# Designing a minibinder against a Solirubrobacter sulfurtransferase

The target is a rhodanese-related sulfurtransferase from Solirubrobacter.

Target sequence: MTNYFAERLLHETDAADVAEALPAPPFTLVDSRSERAFDDAHLPGAICLRRVGIDALPDGPLVVYCWGPGCNGAVKACARLVAAGRTDVKEMLGGFEYWVREGFSVEGEQAHRHQPDLSGLVCDIAVA

Starting binder: SEREFREFLRELYERFKKYFESEEEFYRFLYDYGDDMIENVREYGVGKRSFERFVEYMVRVRN

The predicted pose of the binder on its target:
Amino acid sequence: MTNYFAERLLHETDAADVAEALPAPPFTLVDSRSERAFDDAHLPGAICLRRVGIDALPDGPLVVYCWGPGCNGAVKACARLVAAGRTDVKEMLGGFEYWVREGFSVEGEQAHRHQPDLSGLVCDIAVA
Amino acid sequence: SEREFREFLRELYERFKKYFESEEEFYRFLYDYGDDMIENVREYGVGKRSFERFVEYMVRVRN
């Protein structure tokens, strides 16, 4: 009945679209990672889900992220949010790792330590 | 299997042990920062390479 892959297309977004929406996005950024990971560094304005809990999230659209490839934490969090009655939930593909790789800013106690590793990007940078 | 998972963690520790004071500190680090990533490897046997890259990244940030 339901095509899982068609449904995925309705529930995913990417880091560039999120970055363009900042600093006043029409959605709430939700960090699904541990509190230690969040305090170390997180996307601007993100709410630490594990700290505040599902019921404390603002109404409206939610965009959830985790570390990146190999992390199923965002999908698990999205599933719990939908089960709790949220109707507009998306995963930000690529997560924190891709966000930093793209050079987008982060907040947190160690934000200054999170910089893109450009040593392997010789000719793939569009403007450089 | 649980044995393969333990072997994976031990091998990972051997690669990074000079950055940690103990094996316990290393495992605490892994679970404090990347619990969902390591549990993905444990539960489904996938994401080992992504997790290794994550550890490399976080060790670099730490130092």
């Amino acid at each position: 009945m339901t095509n899982y892959f068609a449904e995925r297309l309705l529930h995913e977004t990417d880091a560039a679209d999120v970055a363009e929406a900042l600093p006043a996005p029409p959605f709430t950024l939700v960090d699904s990672r541990s509190e230690r990971a969040f305090d170390d560094a997180h996307l601007p304005g993100a709410i630490c889900l594990r700290r505040v809990g599902i019921d404390a999230l603002p109404d409206g659209p939610l965009v959830v992220y985790c570390w990146g490839p190999g992390c199923n934490g965002a999908v698990k969090a999205c599933a719990r949010l939908v089960a709790a009655g949220r109707t507009d939930v998306k995963e930000m593909l690529g997560g924190f790792e891709y966000w930093v790789r793209e050079g987008f800013s982060v907040e947190g106690e160690q934000a200054h330590r999170h910089q893109p590793d450009l040593s392997g990007l010789v000719c793939d940078i569009a403007v450089a | 299997s649980e044995r393969e998972f333990r072997e994976f963690l031990r091998e990972l520790y051997e690669r990074f042990k000079k950055y940690f004071e103990s094996e316990e500190e290393f495992y605490r680090f892994l679970y404090d920062y990347g619990d969902d990533m390591i549990e993905n490897v444990r539960e489904y046997g996938v994401g080992k390479r992504s997790f290794e890259r994550f550890v490399e990244y976080m060790v670099r940030v730490r130092n």

Every structure and binding effect here is a model's informed guess, not a measurement.

## D36→L + Y57→N

In the starting binder, our first reference, D36 forms a salt bridge with target R50 and rests against target G73. Binder Y57 lies against target H114 and hydrogen-bonds to it. For this variant, predicted affinity relative to the reference falls.

The model cannot place the binder with confidence. Losing a charge and an aromatic ring together may remove two anchors.

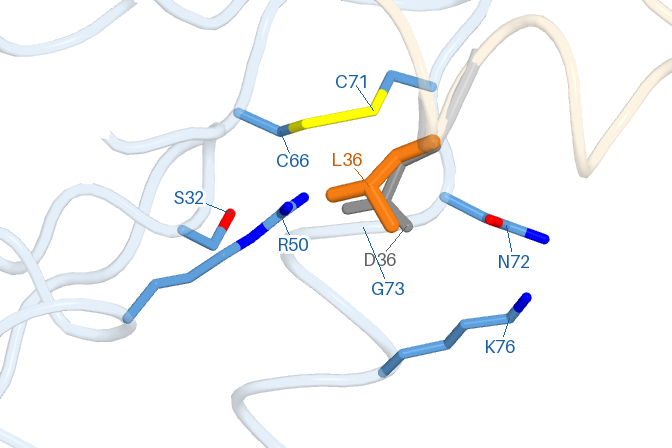
D36→L near target R50, G73 and K76, with the old side chain gray, the new one orange and target residues blue. These views use one predicted model apiece and draw its polar contacts as dashes; the text follows the consensus of the predictions, so the two can differ.

## D36→Q + Y57→Q

The binder residues facing target R50 and H114 now both become glutamine. Computed scoring places the variant below the reference.

Again, no reliable pose emerges. Glutamine can hydrogen-bond but offers neither charge nor a ring, so polarity alone seems insufficient at one or both sites.

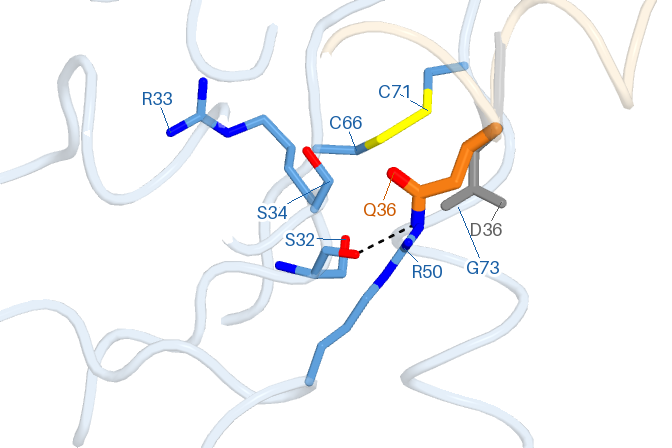
D36→Q near target S32, R50 and G73.

## Y44→F

Binder Y44 only grazes target N72, and this swap removes its hydroxyl. Once it is in the sequence, affinity is expected to be about the same.

F44 makes the same glancing contact, suggesting the hydroxyl contributes little. The reference keeps its tyrosine.

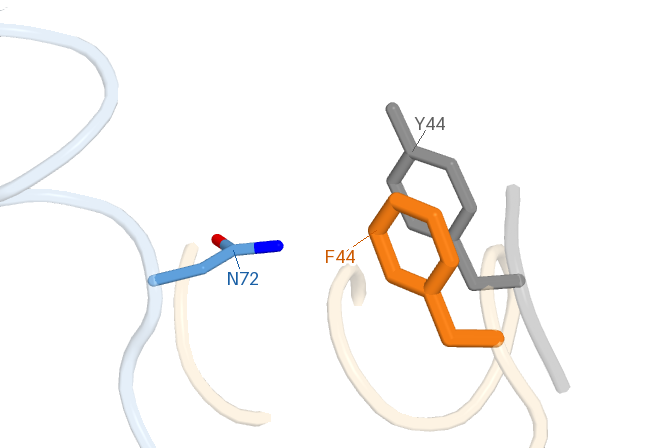
Y44→F beside target N72.

## V41→L

Binder V41, in helix 3, has no lasting contact with the target. Next to the reference, the leucine variant is predicted to bind better, and it becomes the new reference.

L41 makes no steady contact either, but binder D36 now meets target C71, and binder R53 sits near the similarly positive target R101. Leucine favors helices more than valine does, so it may help indirectly by steadying the fold.

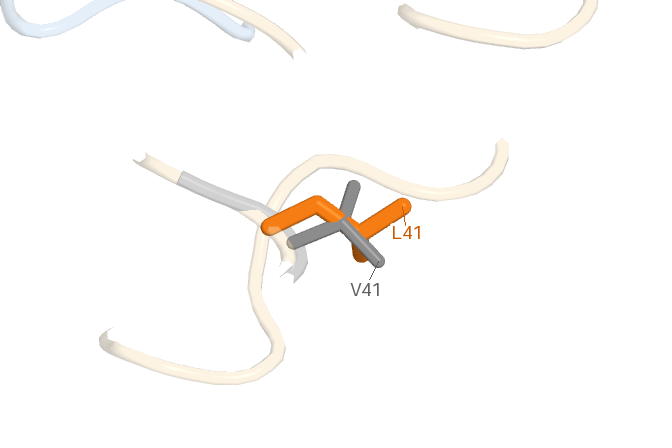
V41→L, with no target residue close enough to draw.

## S50→T + R53→K + N63→A

Binder S50 brushes target P69 and G70, and binder N63 brushes target R113. Binder R53 forms a salt bridge with target E97, near R101. Together, these swaps decrease the binder's modelled affinity.

A63 gains a backbone hydrogen bond to target R113, but T50 only skims target P69 and K53 loses steady contact. The missing salt bridge is a plausible cost, since lysine keeps arginine's charge without its reach or forked tip.

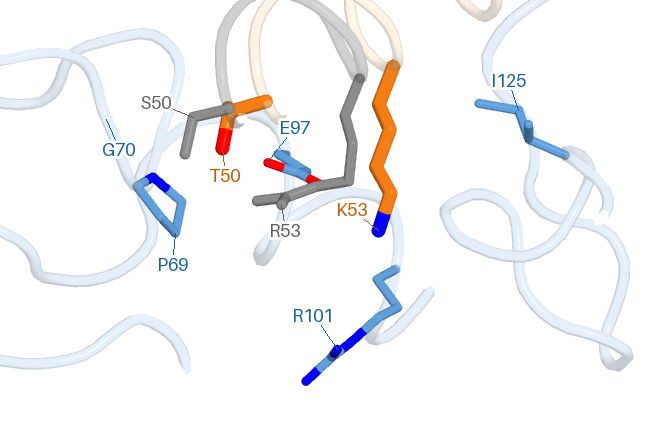
R53→K and S50→T near target P69, G70, E97 and R101.

## Y33→W + M37→F

Binder Y33 lies across target R36, A37 and D40, hydrogen-bonding to R36 and, through a backbone link, to W67. Binder M37 nestles against target W67, G70 and C71. For this variant, predicted affinity falls.

Both new rings keep those neighbors, but W33 loses the hydrogen bond to target R36. Binder D32 also stops resting on target R36, and binder D36 leaves target C71. The extra bulk may disturb an already close fit.

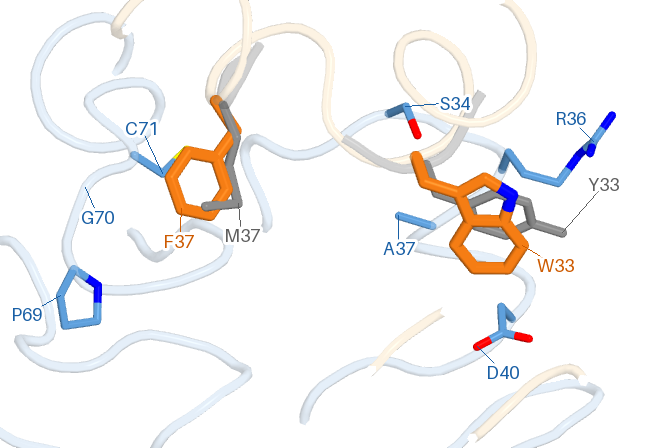
Y33→W and M37→F among target R36, A37, D40, G70 and C71.

## G47→L + V61→W

Binder G47, in a loop, lightly touches target G70. Binder V61 sits against target R113 and H114, with a backbone hydrogen bond to R113. The model scores this variant below the reference.

L47 presses against target G70, W61 keeps both neighbors, and binder Y57 reaches target F96, but the backbone bond disappears. That loss, or replacing a flexible loop glycine, may outweigh the added packing.

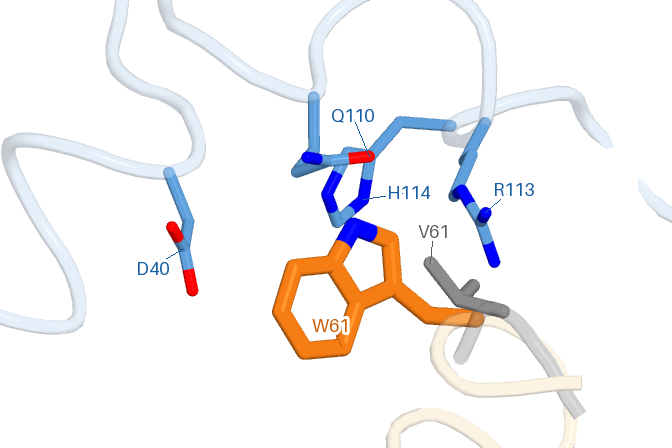
V61→W near target R113 and H114.

## Y44→N + S50→A

Binder Y44 is at the fringe of target N72, and binder S50 at the fringe of target P69 and G70. With both swaps in place, affinity is expected to be higher, and both carry forward.

N44 remains peripheral and binder D36 loses target C71, while A50 settles against target P69. A small, helix-friendly methyl group plausibly suits proline's nonpolar ring, though the effects of the two swaps cannot be separated.

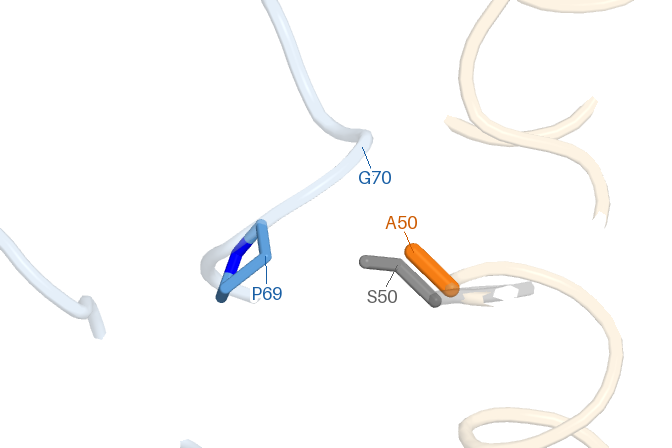
S50→A beside target P69 and G70.

## E25→D + M37→F

Binder E25 makes no steady target contact, while M37 meets target W67, G70 and C71. Next to the reference, this variant is predicted to bind worse.

D25 stays off the interface and F37 keeps methionine's partners, but binder A50 loses its packing with target P69. This second setback involving F37 suggests that a flexible chain fits better than a rigid ring, although aspartate could also weaken helix 2.

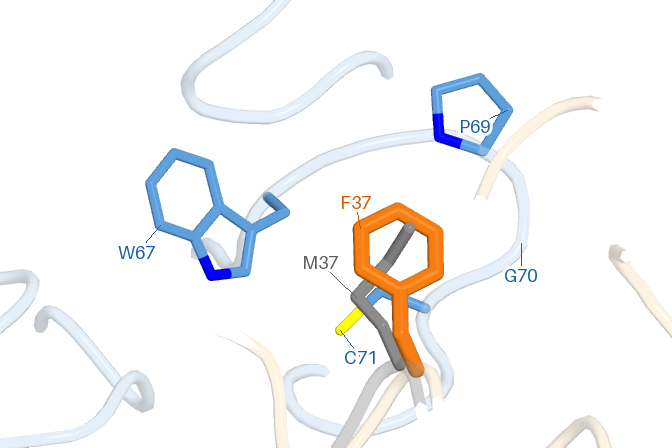
M37→F against target W67, G70 and C71.

## A50→S + F54→A

In helix 4, binder A50 rests on target P69 and binder F54 on target W67. These swaps sharply decrease the binder's computed affinity.

S50 still meets target P69, whereas A54 loses steady contact. Earlier references tolerated serine at position 50, so the likelier cause is stripping away the aromatic ring that covered the target's tryptophan.

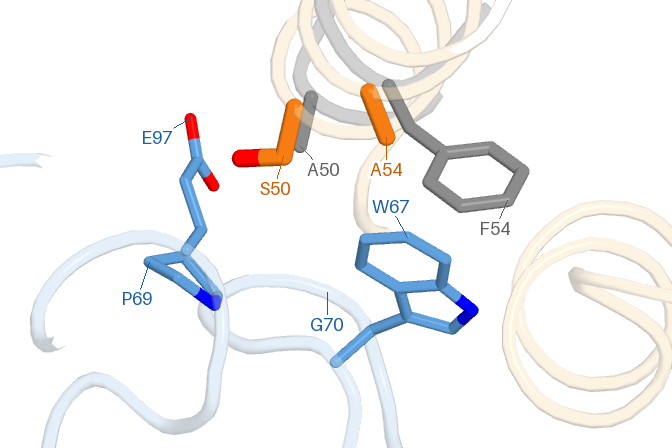
A50→S and F54→A near target W67, P69 and G70.

## R60→H

Binder R60 lies against target D117. For the histidine variant, predicted affinity falls.

H60 gives up that contact and merely skims target V122. This lone swap suggests that a long, positive side chain suits the acidic spot better than a short, mostly neutral ring.

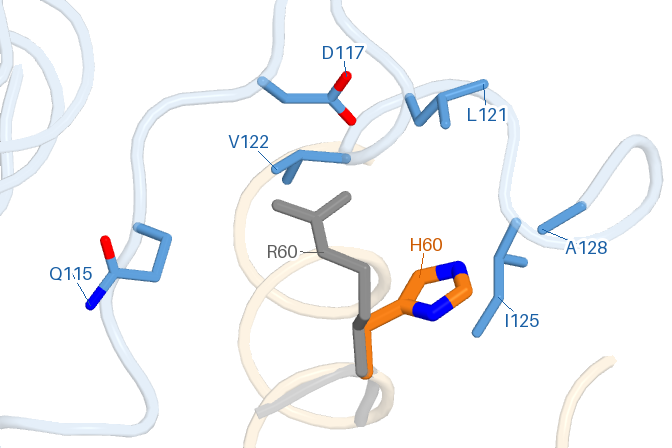
R60→H near target Q115, D117 and V122.

## G34→P + N40→D

Binder G34, in a loop, grazes target W67. Binder N40 sits against target N72, hydrogen-bonding to it and to the backbone of target G70. Computed scoring puts this variant far below the reference.

The binder's placement becomes uncertain. Proline may force the loop into an unsuitable shape, and aspartate lacks asparagine's side-chain hydrogen-bond donor, but this pair cannot show which matters.

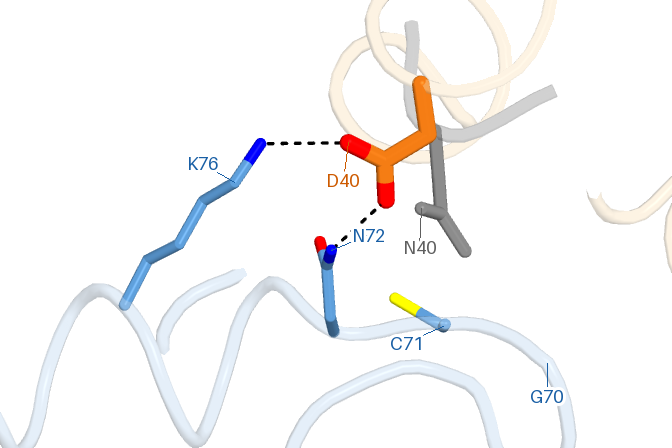
N40→D near target G70, N72 and K76.

## K17→R + E21→K + G34→E

Binder K17 and E21 have no steady target partners, and G34 just reaches target W67. Once all three swaps are in, affinity is expected to be higher, making this the new reference.

R17 and K21 stay off the interface. E34 and binder Y57 now lean on target W67, while binder M58 leaves it, and binder Y33 trades its backbone bond with target W67 for one with target S34. Glutamate may help by giving the tryptophan more surface to meet, though the remote swaps could contribute.

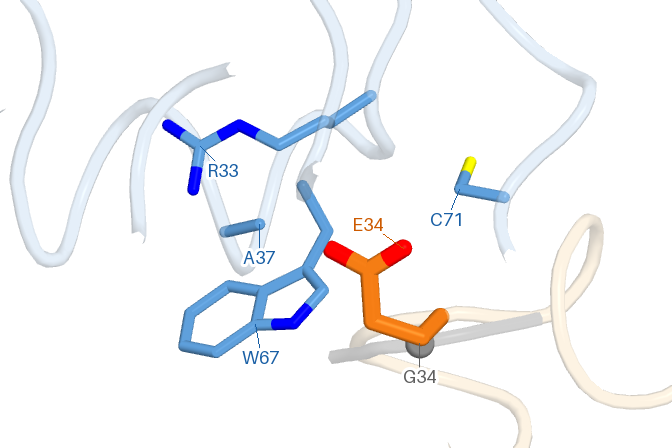
G34→E near target R33, A37 and W67.

## N40→Y + Y57→V

Binder N40 hydrogen-bonds to target G70 and N72. Binder Y57 spans target W67 and H114, hydrogen-bonding to the histidine. Next to the reference, this variant is predicted to bind far worse.

No dependable pose is found. Tyrosine may crowd position 40, while valine is probably too short to bridge the two target rings. Every variant lacking Y57 has had an uncertain pose, though each carried a second swap.

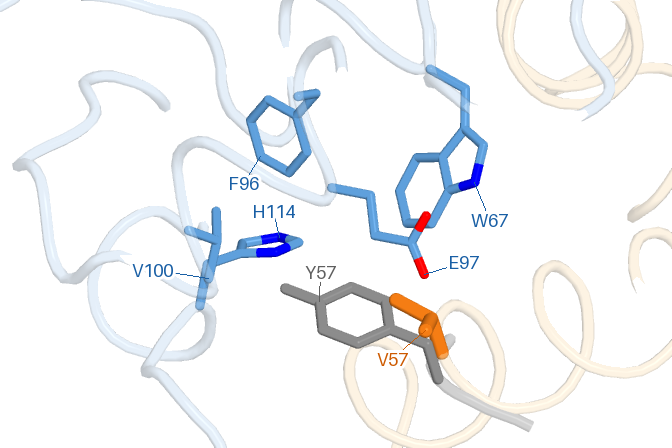
Y57→V overlaid on the reference's pose, near target W67, F96, V100 and H114.

## D35→E + V61→A

Binder D35 forms a salt bridge with target R50. Binder V61 touches target R113 and H114, with a backbone bond to R113. These swaps greatly decrease modelled affinity.

E35 preserves the salt bridge, but A61 loses both target H114 and the backbone bond, making it the likelier culprit. Given the tryptophan result, this site seems to prefer a medium-sized nonpolar residue.

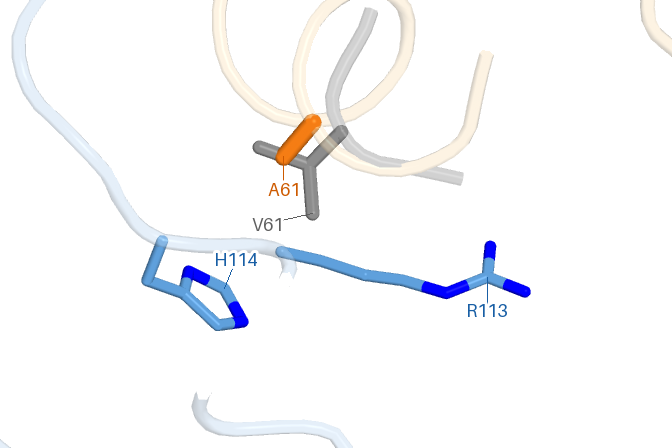
V61→A beside target R113 and H114.

## D35→N + D36→N + F54→W

Binder D35 and D36 both pair with target R50, and D36 also bridges to target K76 and rests on G73. Binder F54 covers target W67. For this variant, predicted affinity falls.

The pose shifts. N35 hydrogen-bonds to target R50, N36 to target N72 and K76, and W54 stays on target W67. Binder N40 gains a bond to target K76 but loses its bond to G70 and its packing on N72. Neutral amides are probably poor substitutes for acids on this positive patch, though the larger ring may also drive the shift.

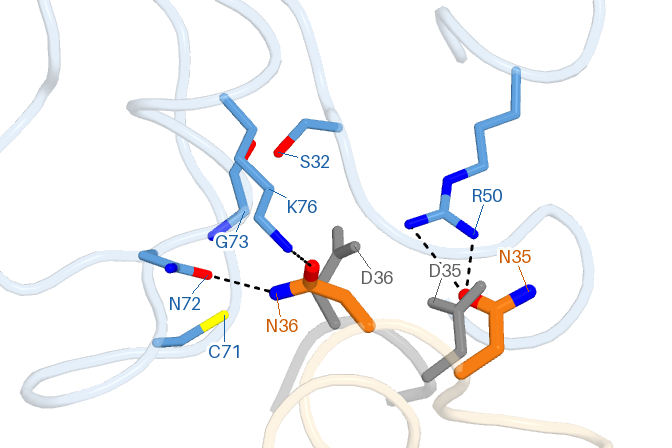
D36→N and D35→N near target R50, N72 and K76.

## E34→R + A50→T

Binder E34 lies against target W67, and binder A50 against target P69. The model scores this variant far below the reference.

It yields no trustworthy pose. Arginine may be repelled by nearby target R33 and R50, and branched threonine, also part of an earlier setback, may fit poorly beside the proline.

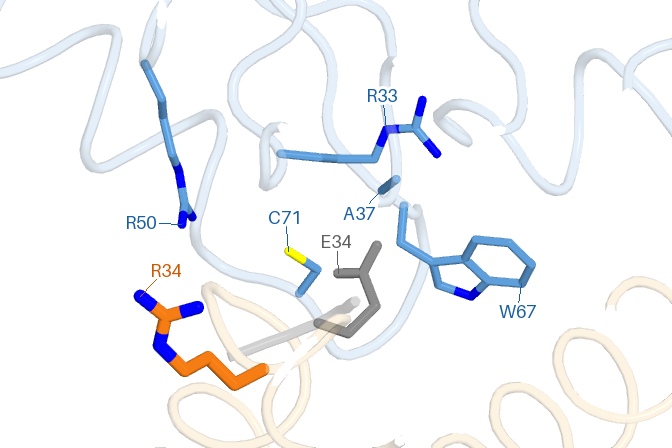
E34→R overlaid on the reference's pose, near target R33, R50 and W67.

## R6→Y + F51→L

Neither binder R6, in helix 1, nor F51, in helix 4, makes steady target contact. With these swaps, affinity is expected to be higher, and both join the reference.

The new residues also stay off the interface. Binder R53 gains a salt bridge to target E97 and binder Y57 reaches target F96, while binder M37 leaves target G70 and binder A50 leaves target P69. Internal repacking may reposition helix 4, but the contacts give no direct explanation.

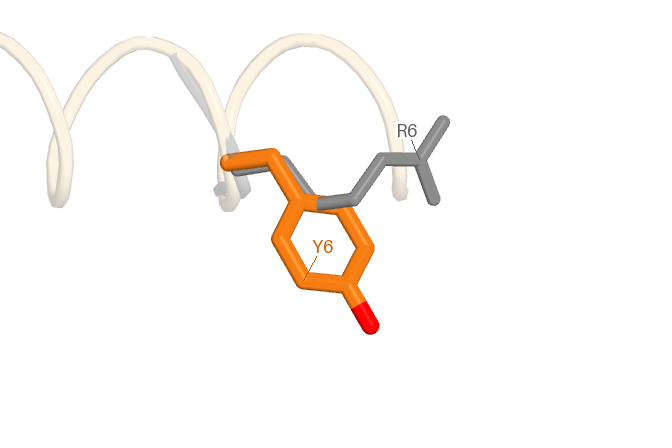
R6→Y, with no target residue close enough to draw.

## D36→E + N40→D

Binder D36 bridges to target R50 and K76 and rests on G73. Binder N40 sits against target N72 and hydrogen-bonds to it. Next to the reference, this variant is predicted to bind better, and both swaps are kept.

E36 only brushes target S32, R50 and G73, and binder E34 loses target W67. D40 keeps the bond to target N72 and takes over the salt bridge to K76. Extra negative charge plausibly suits this patch. The earlier N40→D setback may therefore reflect its proline partner or the different surrounding sequence.

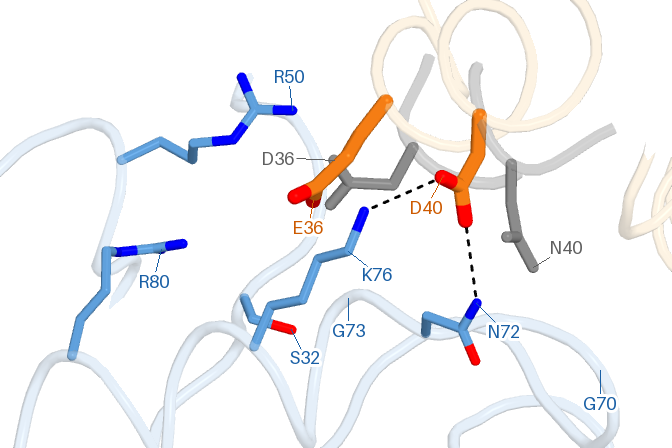
D36→E and N40→D near target R50, N72 and K76.

## What this target wants

That last variant is the best overall, and is predicted to bind far better than the starting binder.

Final binder: SEREFYEFLRELYERFRKYFKSEEEFYRFLYDYEDEMIEDLRENGVGKRALERFVEYMVRVRN

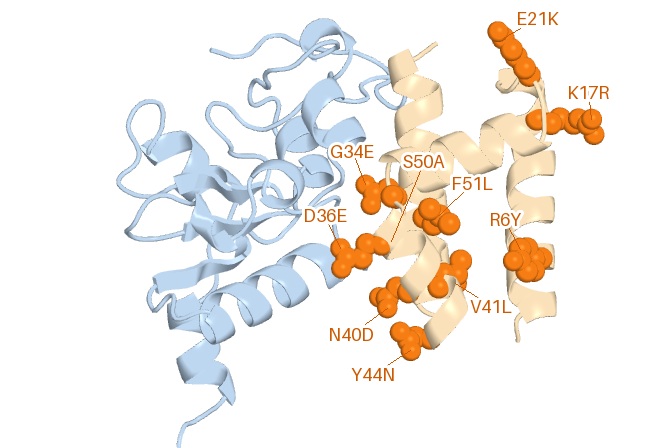
The final complex, with the target pale blue, the binder pale orange and side chains that differ from the start as orange spheres.

The predictions favor nonpolar cover for target W67, supplied by flexible M37 and aromatic F54 and Y57 on the binder. Y57 also reaches target F96, V100 and H114, while binder Y33 lies over target R36, A37 and D40. Binder position 50 seems to suit small alanine beside the target's W67–G70 loop, and position 61 suits valine against target R113 and H114.

Around these contacts, the model favors complementary charge. Binder D35 pairs with target R50 and binder D40 with target K76, with another acid at position 36. Arginines at binder positions 53 and 60 meet target E97 and D117. Residues off the interface matter too, as binder L41 shows.

Most swaps came in groups, so the warnings are tentative. In the binder, the predictions argue against removing the rings at 54 and 57, enlarging 33 or 37, neutralizing 35 and 36, and replacing the arginines at 53 and 60. They also disfavor proline or arginine at 34, threonine at 50, and anything much larger or smaller than valine at 61.